# Side-chain replacements in a minibinder against a Devosia VOC family protein

The target is a VOC family protein from Devosia.

Target sequence: MKLNHANLAVVDVGATIAFFERFLGFTVLANRNDAFAVLDDGHGFVFNLMVPAKGEVVAYSRNFHLGFFVADEAAVRDKHAELTDAGVETGDVQFHKRGPTGSVGFYCMTPGGFLIEVAANL

Starting binder sequence: REYEFSPRAQARLDAMLDELVELMEEYDNVDSAEEAAQIGRRMMRLMHAIIEELRREAERRRRQ

Folding the sequences together gives this model.
Amino acid sequence: MKLNHANLAVVDVGATIAFFERFLGFTVLANRNDAFAVLDDGHGFVFNLMVPAKGEVVAYSRNFHLGFFVADEAAVRDKHAELTDAGVETGDVQFHKRGPTGSVGFYCMTPGGFLIEVAANL
Amino acid sequence: REYEFSPRAQARLDAMLDELVELMEEYDNVDSAEEAAQIGRRMMRLMHAIIEELRREAERRRRQ
């Protein structure tokens, strides 16, 4: 069994599409007036973005995030630099001593109102 | 940038997306909880059909 898609109501569909396309390598498969969009990560994961219902406040649980594993620490730091150079609100690169090898990563706020994590196992 | 589908698959996807956006608007405008639930179930069925269409197109492209 494989997690292969997700659907989120987000704060700003158009800005979220642009962010995922520019920084995370997603391809836009469809976009209906920035009201509903279908994105693909190039690896079989489909990510749907939609406007919230009228009167719905988009708020995610504390620490909700989507995670991206990249090849190594250099890739983590390269992405961090890319995002910070573009003016994106980005957390510090941190090391964690969890598991047999540890990990390195950071969190970043997206225009959709949720966090992403970019990390690598060491 | 748009993902390129076969003409028939693109037409099916476009029709499903148009209907989905219409249902999203209808969902915002109904007063009845039962009607909202019915619209929500139809939206979920369309989202599932969209995913299945994408799966079929990914398989088609892999063969080429």

All structures and binding outcomes here are computed predictions, untested by experiment.

## E2V+V30S+A58L

In the starting binder, loop residues Glu2 and Val30 and helix 2 residue Ala58 make no lasting target contact. With E2V+V30S+A58L, predicted binding is tighter, and this variant becomes the current lead.

Leu58 now rests on target Leu29, while Val2 and Ser30 stay uninvolved, and binder Arg55 gains a hydrogen bond to the target's Asn4 backbone. The added hydrophobic packing may help, though no replacement can be credited individually.

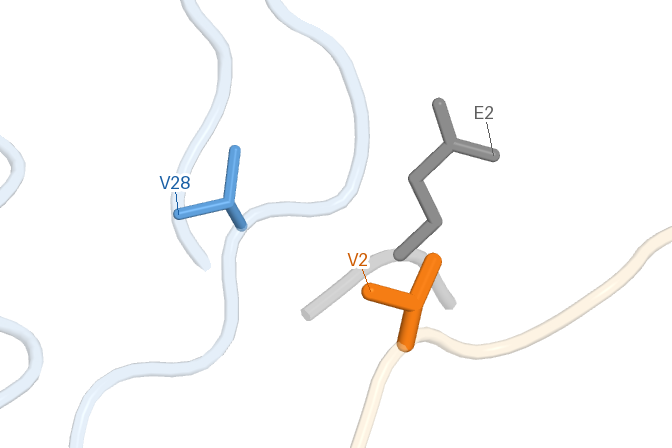
E2V near target Val28, with the old side chain gray, the new one orange and target residues blue. Only one of the repeated predictions is pictured each time, with dashes for its possible hydrogen bonds; a bond that most other predictions lack is treated as absent in the text.

## L17A+I51F+R55M

Leu17, on helix 1, touches target Ala30, Arg32 and Phe36. On helix 2, Ile51 meets target His5 and Val46, and Arg55 hydrogen-bonds to the target backbone at Asn4 and Gly44. With L17A+I51F+R55M, the binder is expected to bind far less avidly than the current lead.

Phe51 adds target Asn4, but Ala17 loses target Ala30, and Met55 only grazes target Val46. Thinner packing and the missing hydrogen bonds could both contribute.

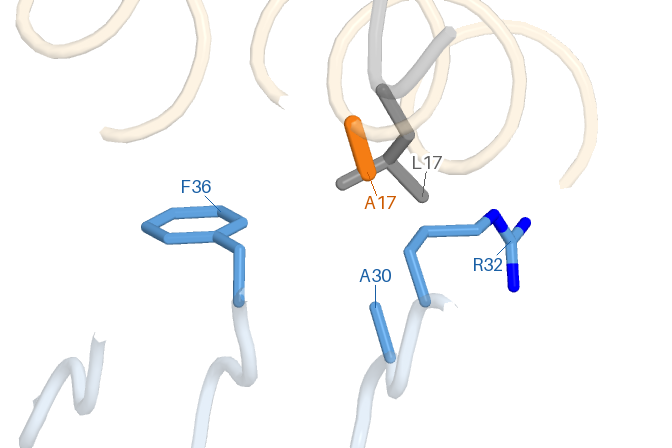
L17A with target Ala30, Arg32 and Phe36.

## L17K+D18E

Binder Leu17 lies against target Ala30, Arg32 and Phe36, and its neighbor Asp18 forms a salt bridge with that arginine. As I read the prediction, L17K+D18E is a large loss for binding.

The variant cannot be placed reliably on the target. I suspect the cost of burying a lysine beside a positively charged arginine.

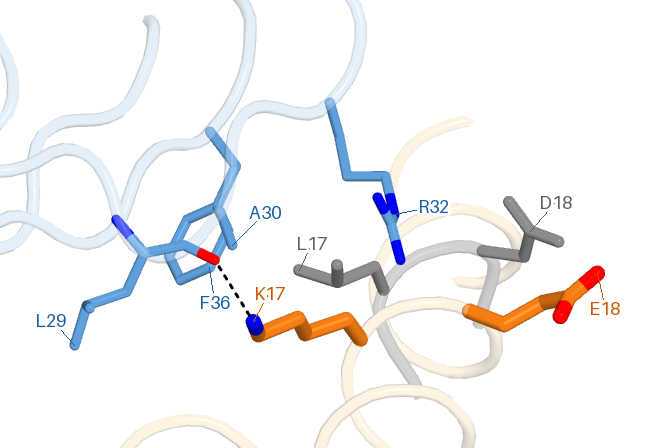
L17K+D18E with target Leu29, Ala30, Arg32 and Phe36.

## F5L+L20T+I51V

Binder loop residue Phe5 brushes target Leu29, Leu20 on helix 1 meets target Phe36, and Ile51 touches target His5 and Val46. Under F5L+L20T+I51V, the modelled interface is about as strong as before, so the current lead stays.

Leu5 makes no lasting contact, Thr20 keeps target Phe36, and Val51 keeps only target His5. The binder shifts, losing the salt bridge from its Asp14 to target Arg32 but bringing its Tyr3 against target Asp40 and Val46. Gains and losses may cancel.

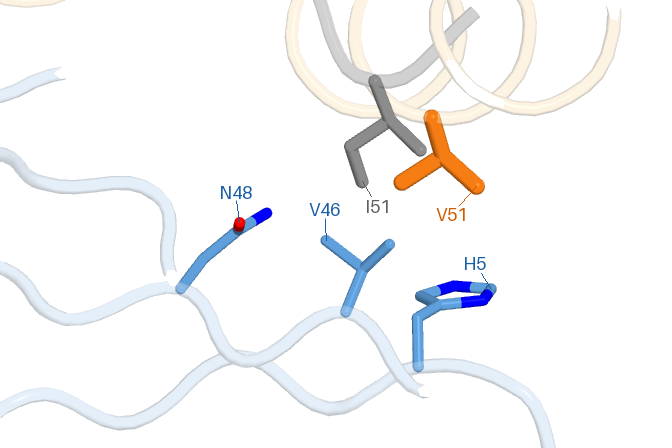
I51V with target His5, Val46 and Asn48.

## L20M+D28R

Binder Leu20 rests on target Phe36. Further along helix 1, Asp28 lies against target Ala53 and Lys54 and hydrogen-bonds to the lysine's backbone. The L20M+D28R change is predicted to hurt binding badly.

No dependable arrangement of the complex emerges. Arginine may be a poor substitute for an acid beside that lysine, though the methionine could share the blame.

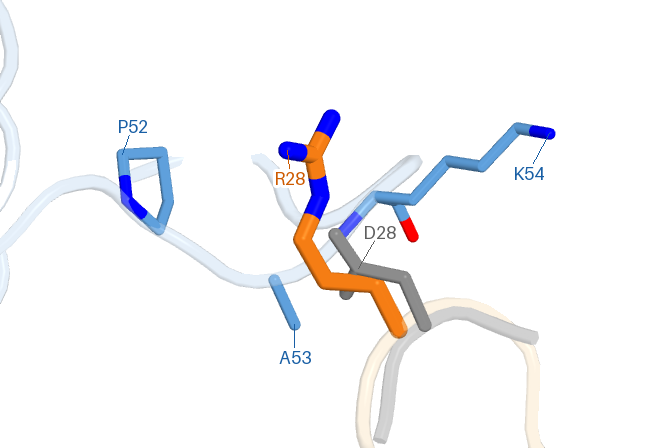
D28R with target Pro52, Ala53 and Lys54.

## Y3V+L13I

Neither Tyr3, in the binder's N-terminal loop, nor Leu13, on helix 1, holds a consistent target contact in the current lead. Y3V+L13I is computed to bind more tightly, and both replacements are carried forward.

Val3 makes a backbone-to-backbone hydrogen bond with target Val28 and leans on target Leu29, while Ile13 stays uninvolved. Binder Arg55 also adds a hydrogen bond to target Asn4. Valine's preference for extended backbones may help the loop pair with the target strand, but its effect is not isolated.

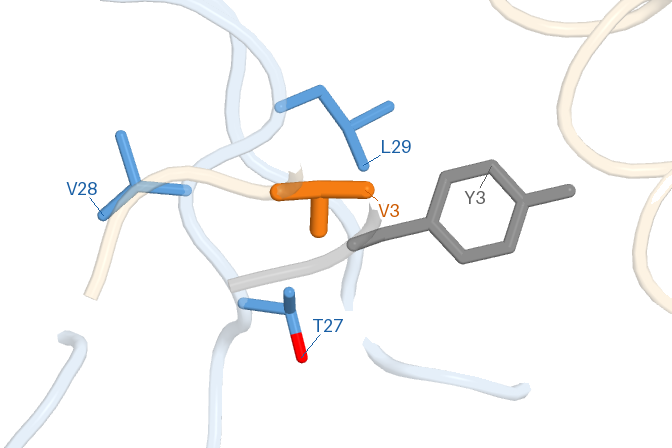
Y3V with target Thr27, Val28 and Leu29.

## L20V+H48L+R55H

Binder Leu20 touches target Phe36, His48 on helix 2 has no regular partner, and Arg55 hydrogen-bonds to target Asn4 and Gly44 while lying against Val46. With L20V+H48L+R55H, the binder is predicted to hold the target much less avidly.

Val20 keeps target Phe36 and Leu48 skims target His5. His55 touches target Asn4 without the hydrogen bonds, and binder Ile51 loses target Val46. Histidine probably lacks the reach to replace arginine.

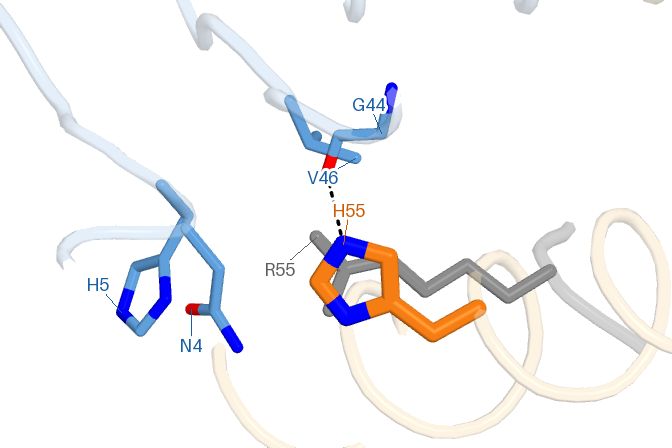
R55H with target Asn4, His5, Gly44 and Val46.

## V21W+R55N

Val21, on binder helix 1, sits against target Arg32, and binder Arg55 engages target Asn4, Gly44 and Val46. The way I see it, V21W+R55N is a major loss for predicted binding.

The binder's position is too uncertain to assign contacts. Tryptophan may be too bulky, asparagine too short, or both.

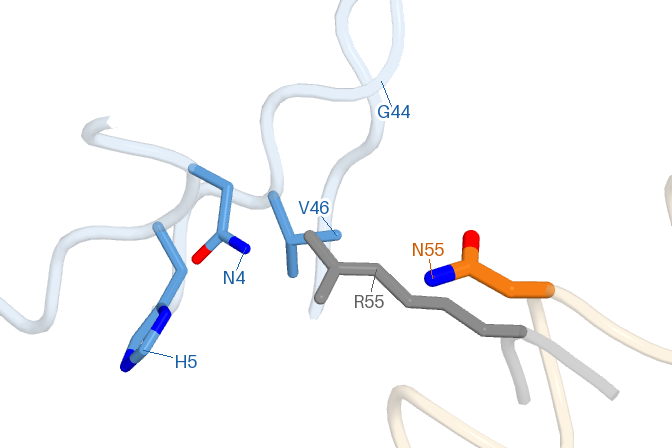
R55N with target Asn4, His5, Gly44 and Val46.

## M24Y

Met24, on binder helix 1, lies against target Met50. Under M24Y, the interface is expected to become far weaker.

This replacement alone leaves the binder without a credible placement. A flexible methionine presumably fits where a rigid aromatic ring cannot.

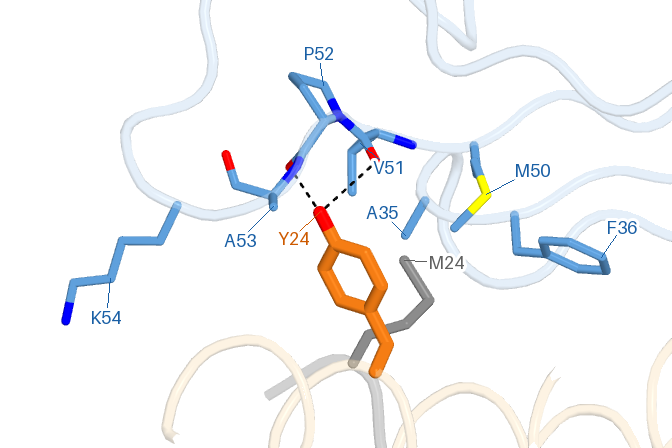
M24Y with target Ala35, Phe36 and Met50 through Lys54.

## D28P+L58V

Binder Asp28 holds the target loop at Ala53 and Lys54, and binder Leu58 covers target Leu29. The D28P+L58V change sharply reduces predicted binding.

Val58 still reaches target Leu29, but Pro28 hardly meets the loop and lacks the hydrogen bond, and binder Tyr27 loses target Ala53. Proline may distort the end of helix 1 as well as removing a polar anchor.

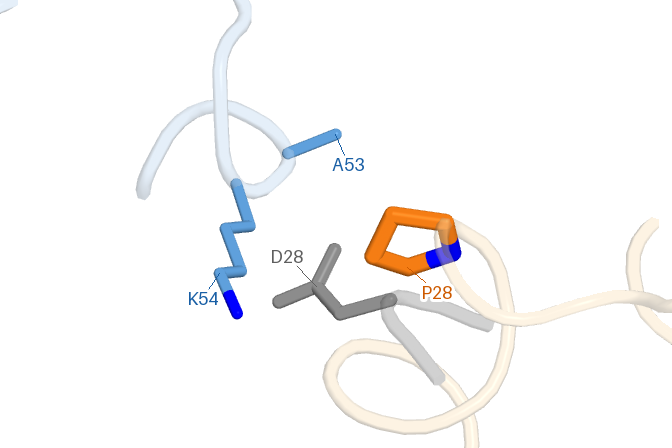
D28P with target Ala53 and Lys54.

## D18E

Binder Asp18 forms a salt bridge with target Arg32. D18E leaves predicted binding on par with the current lead and is not kept.

Glu18 lies against the arginine without the bridge, so that bridge seems dispensable. This points to the lysine as the trouble in L17K+D18E, although that variant had an earlier background.

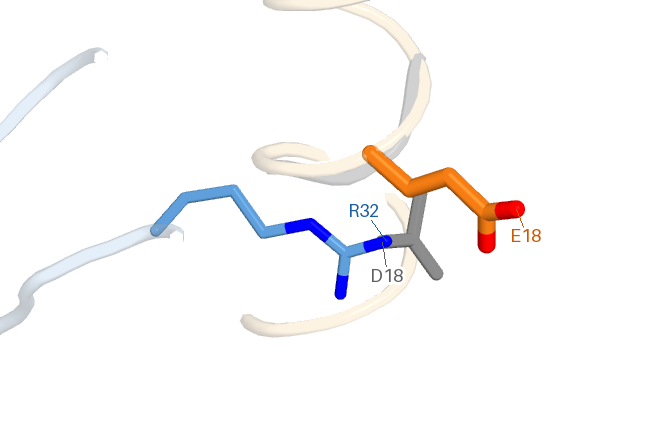
D18E with target Arg32.

## D28W+L58F

Binder Asp28 hydrogen-bonds to the backbone of target Lys54, and binder Leu58 touches target Leu29. With D28W+L58F, the binder is expected to bind far less avidly.

There is no trustworthy geometry to inspect. Tryptophan cannot accept a hydrogen bond as aspartate does, and either aromatic ring might crowd its site.

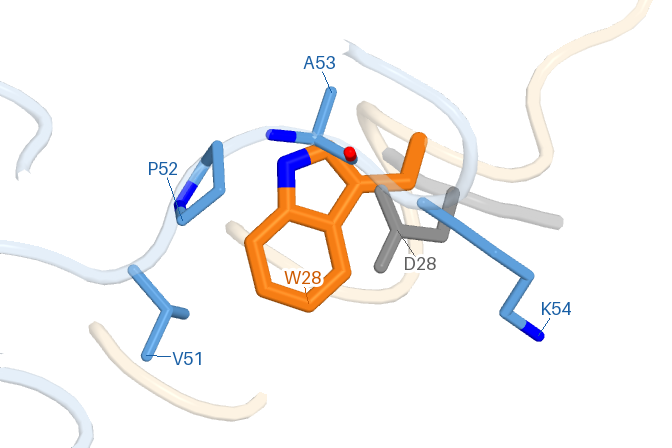
D28W with target Val51, Pro52, Ala53 and Lys54.

## L20F+I51V+R55K

In the binder, Leu20 meets target Phe36, Ile51 meets target His5 and Val46, and Arg55 engages target Asn4, Gly44 and Val46. I read L20F+I51V+R55K as a loss for modelled binding.

Phe20 adds target Met50, while binder Met47 trades that contact for target Asn7. Val51 keeps only target Val46, and Lys55 bonds to target Asn4 but loses the backbone hydrogen bonds. Positive charge alone may not replace arginine's branched hydrogen-bond donor, though the altered packing could also matter.

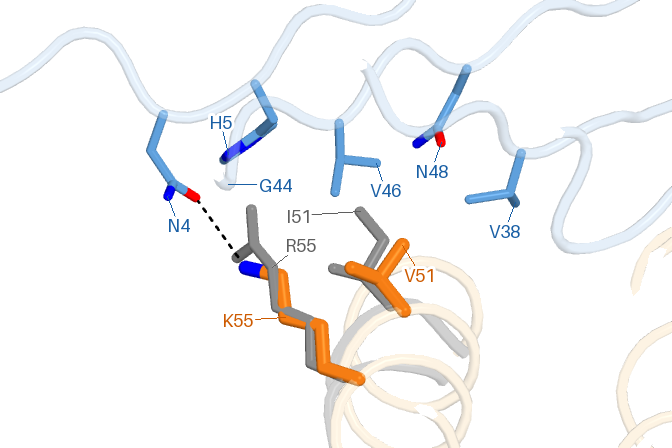
I51V+R55K with target Asn4, His5, Val38, Gly44, Val46 and Asn48.

## R1G+M24R

The binder's N-terminal Arg1 grazes target Glu21 and Val28, while its Met24 rests on target Met50. Under R1G+M24R, the computed interface becomes much weaker.

The binder finds no well-defined position. A charge pushed against the hydrophobic target Met50 is a plausible cause.

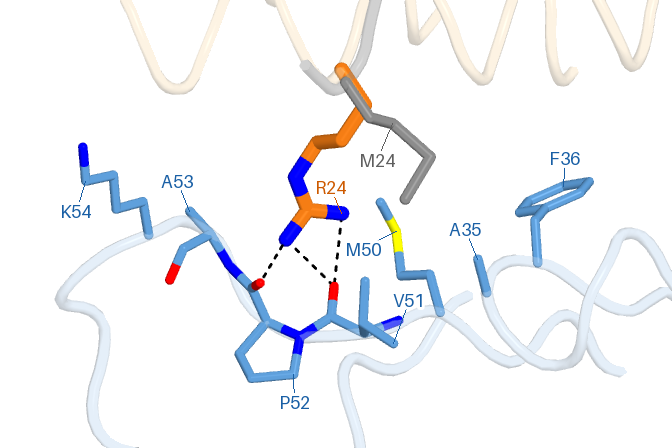
M24R with target Ala35, Phe36 and Met50 through Lys54.

## L54I

Leu54, on binder helix 2, sits against target Leu29 and Val38. The L54I change is predicted to hurt binding.

Ile54 keeps both partners, so its own contacts do not explain the result. Binder Arg55 loses its packing against target Val46, hinting that branching nearer the backbone disturbs the local fit.

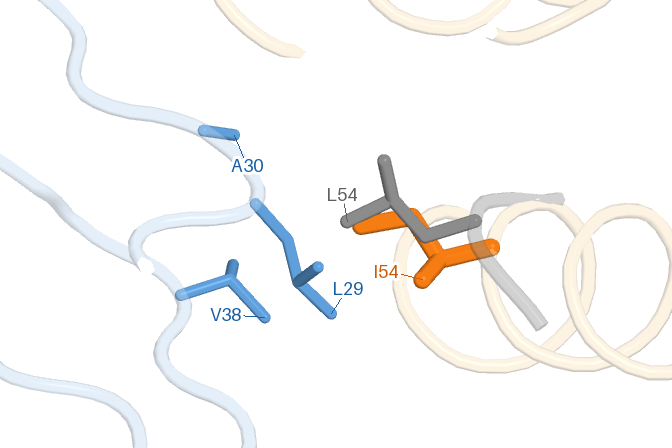
L54I with target Leu29, Ala30 and Val38.

## L17W+L20V

Binder Leu17 and Leu20 share target Phe36, and Leu17 also touches target Ala30 and Arg32. L17W+L20V is predicted to bind far more loosely than the current lead.

The complex is too uncertain to read. Tryptophan may overfill the site, and valine is a poorer helix former than leucine.

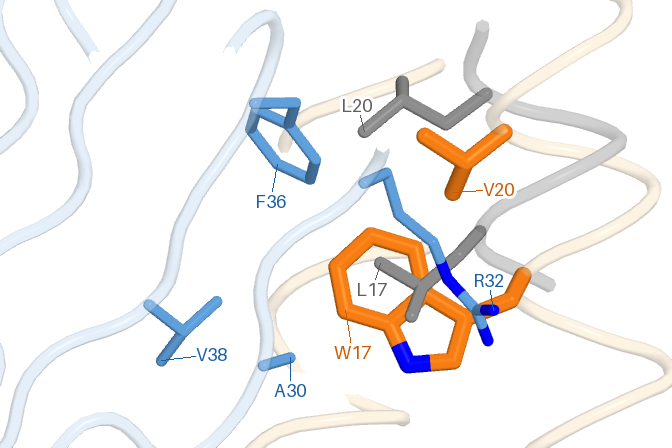
L17W+L20V with target Ala30, Arg32, Phe36 and Val38.

## D18E+M47G

Binder Asp18 pairs with target Arg32, and Met47, on helix 2, lies across target Phe36 and Met50. With D18E+M47G, the modelled binder holds the target much less avidly.

Glu18 still touches the arginine, but Gly47 makes no lasting contact, and binder Arg55 loses some of its hold on target Asn4 and Val46. Since D18E alone is neutral, glycine is the likely cause, removing hydrophobic packing and perhaps loosening the helix.

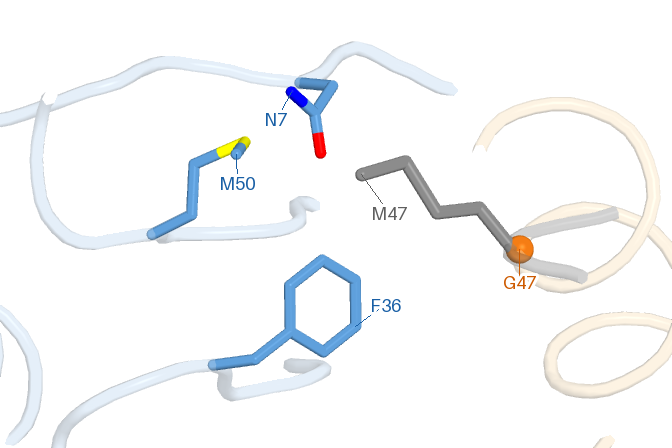
M47G with target Asn7, Phe36 and Met50.

## V21L

Binder Val21 touches target Arg32. To my eye, V21L is a gain for predicted binding, and it becomes the current lead.

Leu21 keeps the arginine and also reaches target Ala35. The longer aliphatic side chain probably fills space that valine leaves open, and leucine also suits a helix better.

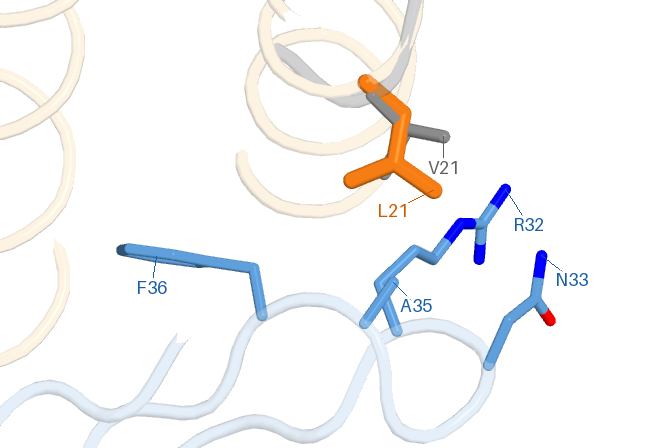
V21L with target Arg32, Asn33, Ala35 and Phe36.

## R1G

In the current lead, the backbone of binder Arg1 hydrogen-bonds to target Glu21. Under R1G, the predicted interface is neither appreciably stronger nor weaker, and the replacement is not kept.

Gly1 makes the same bond, which needs no side chain. That suggests M24R drives the loss in R1G+M24R, though the backgrounds differ slightly.

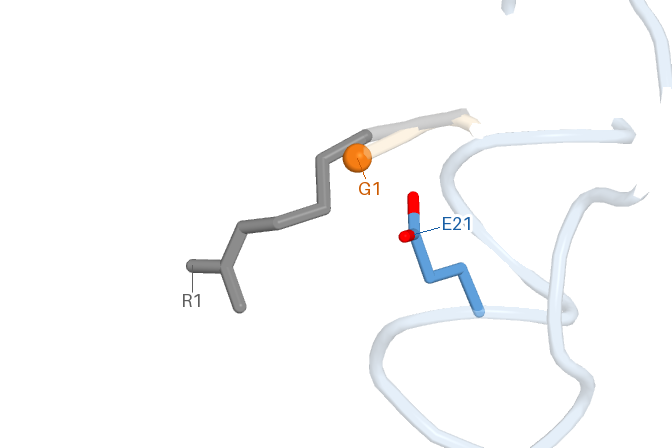
R1G with target Glu21.

## What this target wants from a binder

The best design carries E2V+Y3V+L13I+V21L+V30S+A58L. Its interface is confidently modelled, and its predicted binding is far better than that of the starting binder.

Final binder sequence: RVVEFSPRAQARIDAMLDELLELMEEYDNSDSAEEAAQIGRRMMRLMHAIIEELRRELERRRRQ

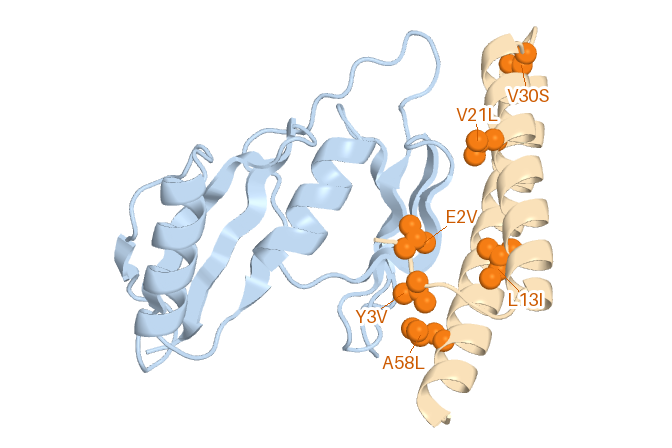
The whole final complex, with the target pale blue, the binder pale orange and side chains that differ from the start as orange spheres.

The predictions favor medium-sized hydrophobic side chains laid across the target's strands. On binder helix 1, Leu17 and Leu20 cover target Phe36, Leu21 reaches target Arg32 and Ala35, and Met24 meets target Met50. On helix 2, Met47 spans target Phe36 and Met50, Ile51 meets target His5 and Val46, and Leu54 and Leu58 gather on target Leu29. Binder Val3 joins them there and pairs its backbone with target Val28.

Around that patch, the predictions favor polar anchors: binder Arg55 for the target backbone at Asn4 and Gly44, and binder Asp28 for the backbone of target Lys54. Every variant replacing either fares worse, though each carries other replacements too. Binder Asp14 and Asp18 face target Arg32, and glutamate is tolerated at 18.

The predictions argue most directly against tyrosine at binder position 24, glycine at 47 and isoleucine at 54. Combined variants also caution against positive charge at 17 or 24, alanine at 17, proline or arginine at 28, and tryptophan at 17, 21 or 28. What they favor is a modest aliphatic extension, such as leucine at 21, that leaves the polar anchors in place.